A Nanobody on the Arm DNA-Binding Domain of an Enterobacterales Protein

The surface covered by this nanobody combines a greasy helix, the polar face of neighboring strands and a few exposed loop backbones. It belongs to an Arm DNA-binding domain-containing protein from Enterobacterales; the sequence shown may be one domain of a longer chain. Structures and binding outcomes alike were computed, not measured in the laboratory, so each is a prediction.

Target sequence: MTQYRQQNNKNDGITQRNTDVLTDKKLKSLKPEGKLYKLSDRDGLYVAVSKTGVISFRYDYRFNRCRDTITFGRYSDDGITLAEARNLLLEAKKLLNSGVSPASS
Starting nanobody: QVQLAESGGGLVQPGGSLRLSCSASGGRLVPLLRGWYRQAPGKQRELVASILASERGETNYADSVKGRFTISRDNVEKRVYLEMNNLKPEDTAVYYCNALEGGTNYWGQGTQVTVSS

Residues are numbered sequentially along each chain, not by an antibody scheme. In the starting model, the binder's L32 and L33 (CDR1) lay against the target's helix at E91, A92 and L95, while its framework residues Y37 and L47 rested on the target's P102. CDR2 met the strands: S54 hydrogen-bonded to Y61 and D68, E55 paired through its backbone with D68 and T69, and R56 and E58 sat close by. The side chains of R28, N60 and N105 hydrogen-bonded to target backbone at G79, V100 and S104. This starting nanobody was the first baseline, and each design below was compared with the best one so far.

1. The first design carried two mutations, R28I in CDR1 and R56N in CDR2. R28 had hydrogen-bonded to the backbone of the target's G79; R56 had lain against D68 and hydrogen-bonded to it through its own backbone. The pair was predicted to bind far worse, and the baseline stood. The model gave no reliable placement for I28 or N56. A likely reason is the loss of two positive charges near an acidic surface, though the pair cannot show which loss mattered more.

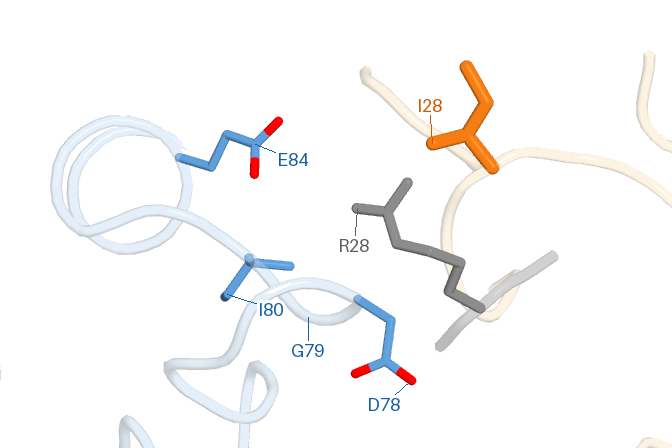
R28I laid onto the earlier design's pose, with the old side chain gray, the new one orange and the target's D78, G79, I80 and E84 blue. In every panel, a dashed line is a polar contact in that particular model; the discussion ignores those that don't recur across predictions.

2. E58G and N105D were made together. E58, in CDR2, had lain against the target's F63 and hydrogen-bonded to N64, while the side chain of N105, in CDR3, had hydrogen-bonded to the backbone of S104. The calculation strongly disfavored this design, which was not carried forward. Neither new residue could be placed dependably. Glycine has no side chain with which to replace E58's contacts, which may have contributed, but the double change leaves the blame unassigned.

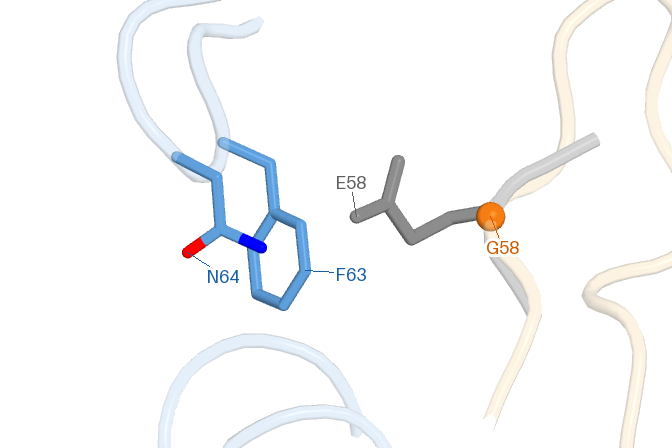
E58G laid onto the earlier design's pose, with the target's F63 and N64.

3. The next design paired L29M with E58Y. L29, in CDR1, had only grazed the target's I80; E58 again supplied its contacts with F63 and N64. Predicted affinity was much lower than the baseline's, so both original residues were kept. The modelled interface was too uncertain to assign contacts to M29 or Y58. Tyrosine is aromatic and could in principle suit F63, but its bulk may have been hard to fit; M29 might also have played a part.

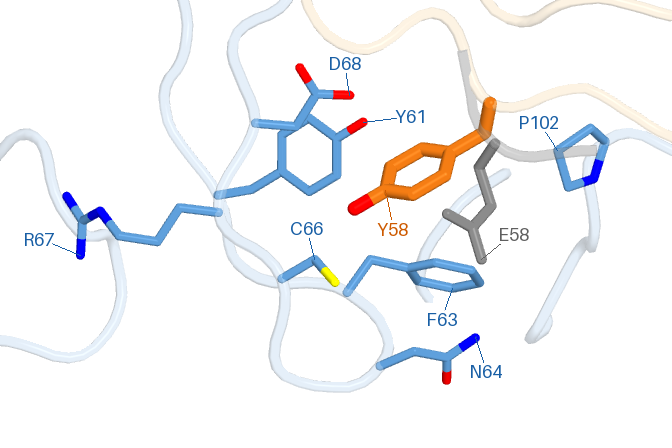
E58Y, with the target's Y61, F63, N64, C66, R67, D68 and P102.

4. Two neighboring CDR1 residues became tyrosine: R28Y and L29Y. Before the change, R28 held the backbone of the target's G79 by a hydrogen bond and L29 touched I80 lightly. The design was predicted to bind far worse, leaving the baseline unchanged. No trustworthy contacts emerged for either tyrosine. Tyrosine can form hydrogen bonds but lacks arginine's positive charge, a plausible handicap near the target's acidic D78 and E84. The separate effects remain unknown.

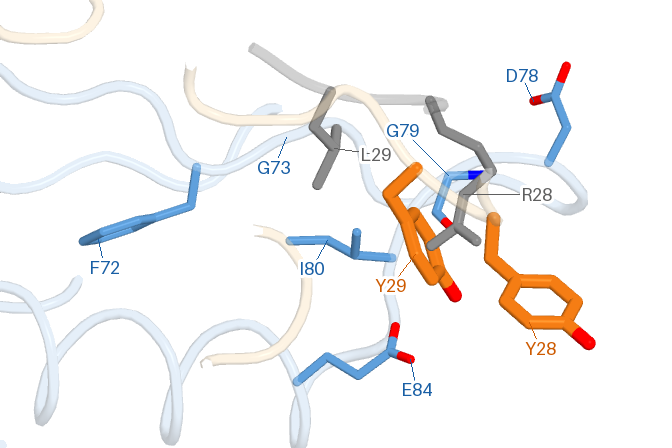
R28Y and L29Y laid onto the earlier design's pose, with the target's F72, G73, D78, G79, I80 and E84.

5. R28F and L32P also changed CDR1. R28 had its hydrogen bond to the backbone of G79, and L32 lay against E91 and A92 on the target's helix. This combination was heavily disfavored by the calculation and was set aside. The prediction did not settle on contacts for F28 or P32. Phenylalanine removes arginine's charge and hydrogen-bonding ability, while proline restricts the backbone; either could have hurt, and the design cannot separate them.

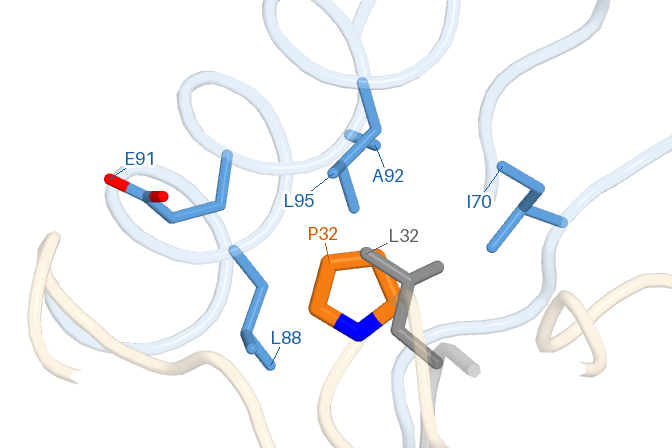
L32P, with the target's I70, L88, E91, A92 and L95.

6. E58M was tested alone. It replaced the acidic residue that had touched the target's F63 and hydrogen-bonded to N64 with a flexible, nonpolar one. Predicted affinity fell far below the baseline's, so E58 was retained. M58 had no dependable position in the model. Methionine might have suited F63, but it cannot offer a side-chain hydrogen bond in this partly polar setting, a probable weakness.

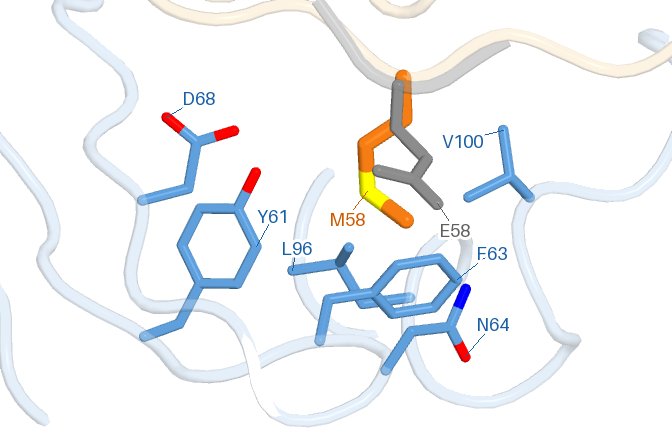
E58M laid onto the earlier design's pose, with the target's Y61, F63, N64, D68, L96 and V100.

7. S54R and G57Y placed two large side chains in CDR2. S54 had hydrogen-bonded to the target's Y61 and D68, while G57 made only slight contact with D68. The design was predicted to bind much worse, and neither mutation was adopted. Its contacts could not be resolved with confidence. Arginine's charge might seem suited to D68, so the added bulk is a likelier problem than charge, although the two mutations were not tested separately here.

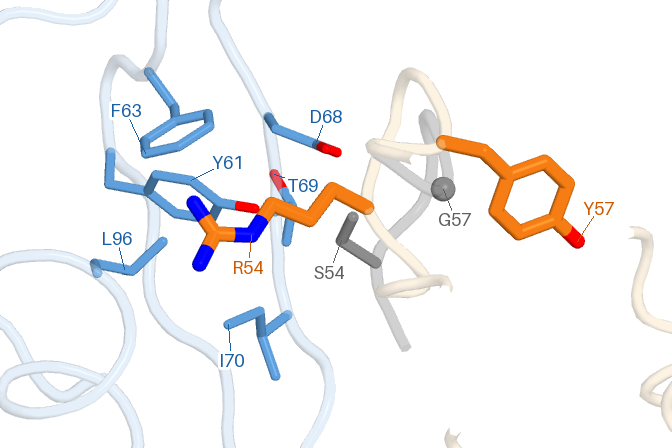
S54R and G57Y laid onto the earlier design's pose, with the target's Y61, F63, D68, T69, I70 and L96.

8. L52Y was a single mutation near the middle of the paratope. L52, in CDR2, had made light contact with the target's Y61, L95 and L96. The calculation strongly disfavored the tyrosine, and the leucine stayed. Y52 could not be assigned a reliable set of contacts. Tyrosine is larger and more polar than leucine, so it probably suited this close, largely greasy site less well.

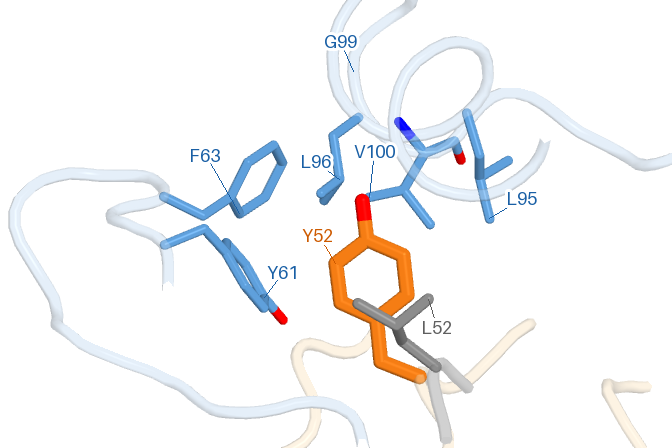
L52Y laid onto the earlier design's pose, with the target's Y61, F63, L95, L96, G99 and V100.

9. S54G removed the small hydroxyl-bearing side chain that had hydrogen-bonded to the target's Y61 and D68. Predicted affinity was much lower, and the baseline again stood. The model offered no firm arrangement for the glycine variant. Since glycine cannot make a side-chain hydrogen bond, losing those two links is the simplest explanation, though the loop's greater freedom could also matter.

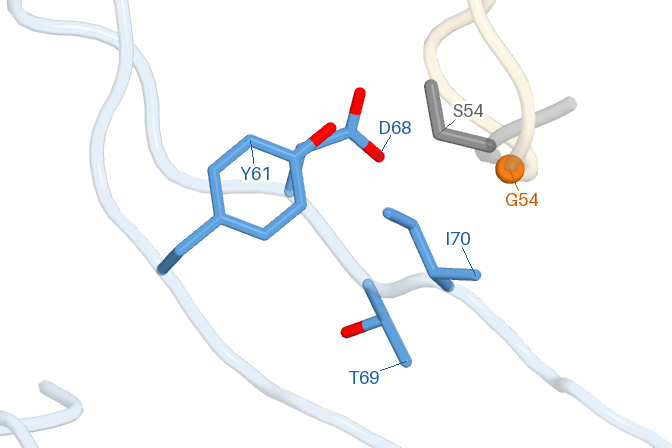
S54G laid onto the earlier design's pose, with the target's Y61, D68, T69 and I70.

10. N105D, seen earlier in a pair, was now tried by itself. The side chain of N105 had hydrogen-bonded to the backbone of the target's S104. Alone, the mutation was still predicted to bind far worse, so asparagine remained. D105 gained no contacts that could be read with confidence. Aspartate is nearly the same size as asparagine, which makes its added negative charge a more likely cause than its shape.

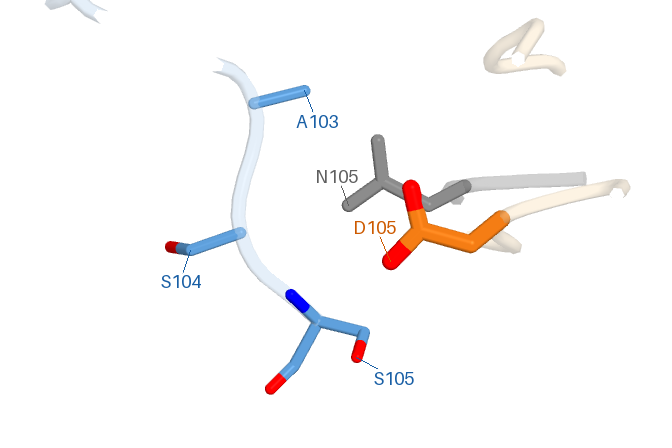
N105D laid onto the earlier design's pose, with the target's A103, S104 and S105.

11. E58S returned to the CDR2 position whose glutamate had touched the target's F63 and hydrogen-bonded to N64. Serine is shorter and uncharged. This design was predicted to bind better, and E58S was carried into a new baseline. S58 hydrogen-bonded to Y61 and D68 while still resting against F63. Elsewhere, L32 reached L88, L52 lay against L95, and S50 hydrogen-bonded to the backbone of V100. Removing a negative charge near D68 while keeping a small polar group probably helped.

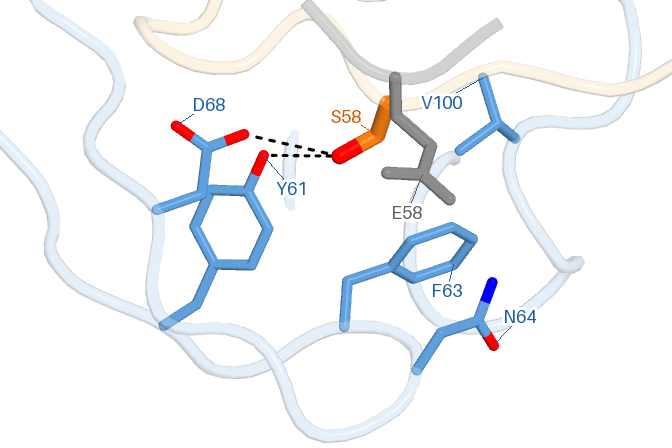
E58S, with the target's Y61, F63, N64, D68 and V100.

12. From that baseline, L33S and S50G were introduced together. L33 had covered the target's L95 and P102, and the side chain of S50 had hydrogen-bonded to the backbone of V100. The design was predicted to bind far worse and was not kept. S33 retained only a trace of contact with L95, and G50 only a slight one with V100. L32 also lost F72 and L88, and L47 lost P102. Less greasy surface and a missing hydrogen bond plausibly acted together.

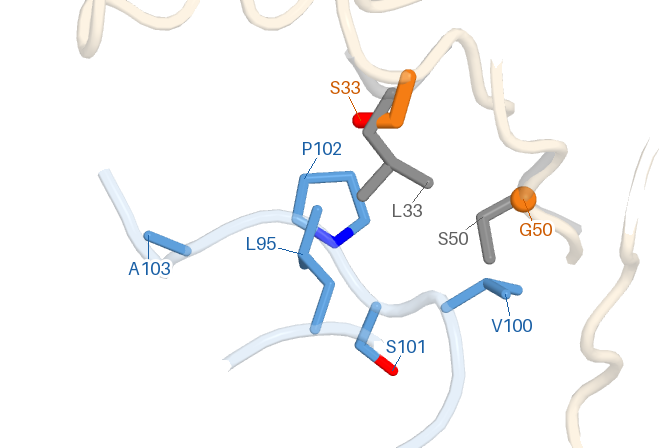
L33S and S50G, with the target's L95, V100, S101, P102 and A103.

13. S54H and L100Y joined a CDR2 change to one in CDR3. S54 had hydrogen-bonded to the target's Y61 and D68 and lain against Y61; L100 had covered L95. Predicted affinity was much lower than the baseline's, and both mutations were dropped. Neither new side chain had a dependable pose. Both replacements are bulkier than the originals, so crowding is possible, but their individual effects cannot be told apart.

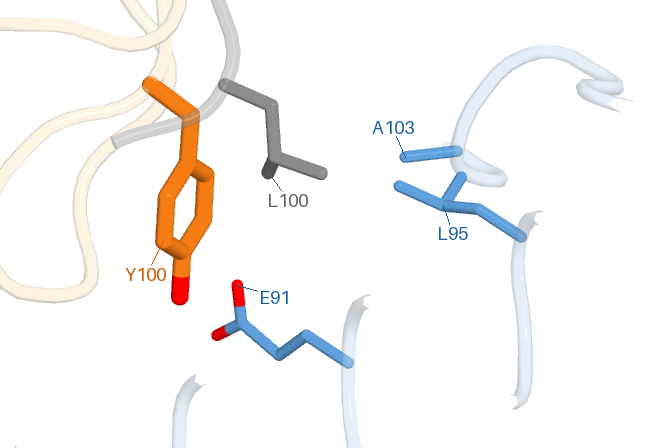
L100Y laid onto the earlier design's pose, with the target's E91, L95 and A103.

14. R56K and G102A were combined. R56 had lain against the target's D68, hydrogen-bonded to it through its backbone, and used its side chain to hydrogen-bond to the backbone of R67. G102, in CDR3, had only brushed L88 and E91. The calculation favored this design, and both mutations entered the baseline. K56 kept both hydrogen bonds and now lay against C66, R67 and D68. A102 still made only slight contact, while G57 gained a backbone hydrogen bond to D68. Lysine preserves the positive charge beside D68, which may explain why the change was tolerated, but the gain belongs to the pair.

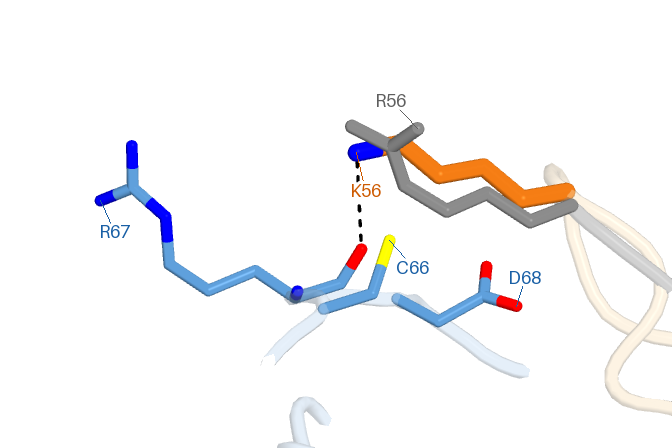
R56K, with the target's C66, R67 and D68.

15. S54K put a long, positively charged side chain where serine had hydrogen-bonded to the target's Y61 and D68 and rested against Y61 and I70. The design was predicted to bind far worse, and serine was retained. K54 had no settled contacts in the model. Positive charge alone was evidently not enough to suit the site near D68; lysine's greater length is the likelier difficulty.

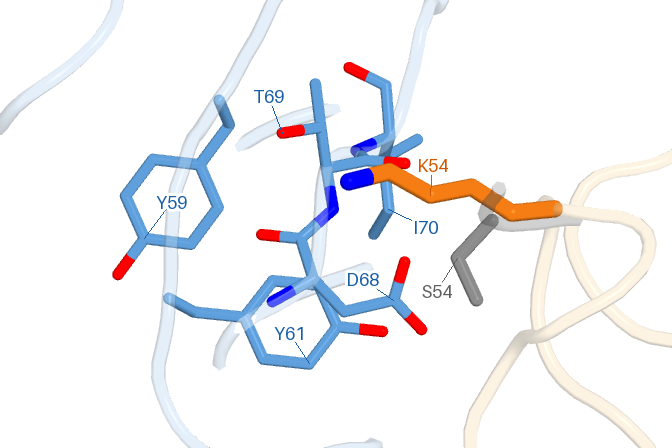
S54K laid onto the earlier design's pose, with the target's Y59, Y61, D68, T69 and I70.

16. L52A and G103A changed CDR2 and CDR3 together. L52 had covered the target's L95, L96 and V100, and G103 had hydrogen-bonded to E91 through its backbone. This pair was strongly disfavored, leaving the baseline intact. The model could not define the new contacts reliably. Alanine offers less greasy surface than leucine, a probable cost at position 52, but G103A may have contributed as well.

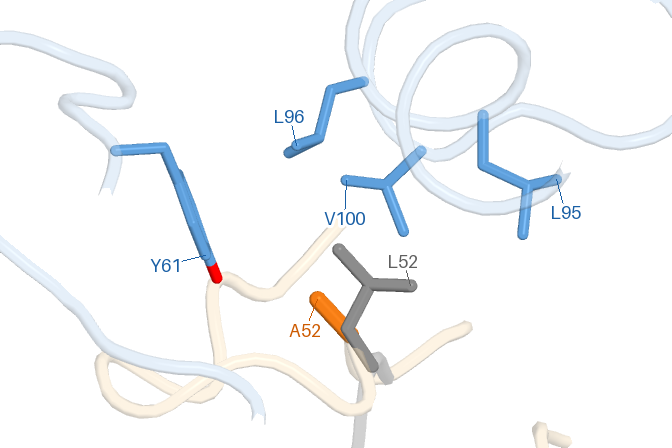
L52A laid onto the earlier design's pose, with the target's Y61, L95, L96 and V100.

17. A53T altered a CDR2 residue that had made only faint contact with the target's I70 and T71. Predicted affinity was essentially unchanged, and A53 was kept. T53 remained just within reach of I70. With so little contact before or after, a small change in side-chain size and polarity probably had little to act on.

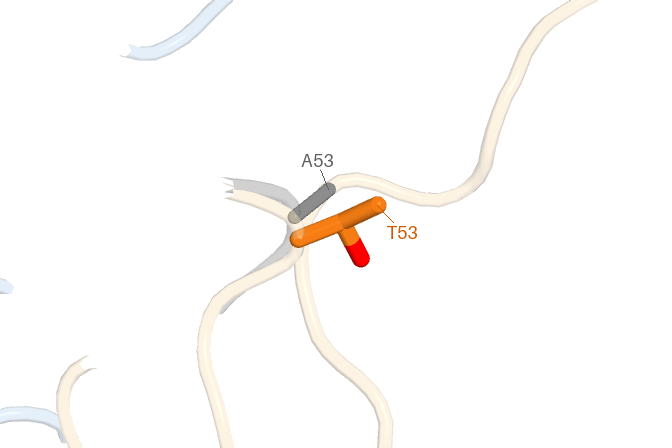
A53T, where no target residue is close enough to be drawn.

The overall best was the design carrying E58S, R56K and G102A, predicted to bind far better than the starting nanobody.

Final nanobody: QVQLAESGGGLVQPGGSLRLSCSASGGRLVPLLRGWYRQAPGKQRELVASILASEKGSTNYADSVKGRFTISRDNVEKRVYLEMNNLKPEDTAVYYCNALEAGTNYWGQGTQVTVSS

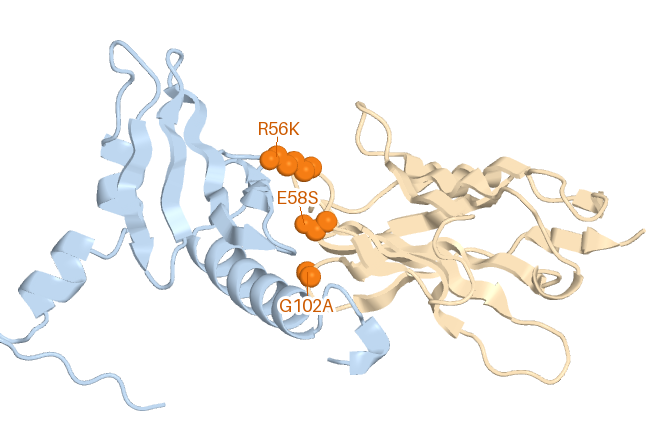
The whole final complex, with the target pale blue, the binder pale orange and the side chains that differ from the start shown as orange spheres.

For the target's helix, the predictions favor a greasy binder surface. In the final model, L32, L33, L52 and L100 covered parts of the region around L95, with L32 also reaching I70 and F72, while Y37 and L47 met P102. At position 52, tyrosine alone was strongly disfavored; alanine also failed, but alongside G103A. Losses at positions 32, 33 and 100 likewise came in pairs, so keeping leucine there is sensible but less firmly tested.

The strands call for small polar side chains at binder positions 54 and 58. S54 hydrogen-bonded to Y61 and D68, and every replacement tried was strongly disfavored, with glycine and lysine each tested alone. At position 58, serine was favored over glutamate, while methionine alone fared far worse; glycine and tyrosine failed only in combinations. Position 56 seems to suit a long, positively charged residue near D68. Lysine was favored there together with G102A, so its separate benefit is unproven.

At the edges, the predictions favor keeping R28, which in the final model hydrogen-bonded to the backbone of G79 and formed a salt bridge with E84. Its uncharged replacements all failed, though always with a second mutation. S50 hydrogen-bonded to the backbone of V100, but its loss was tested only with L33S. N105 should not become aspartate, even though the final model showed no clear contact for N105 to explain why. Position 53 appears more tolerant, at least of threonine. Above all, the predictions advise against bulk at position 54, added negative charge at position 105, and loss of the greasy surface facing the helix.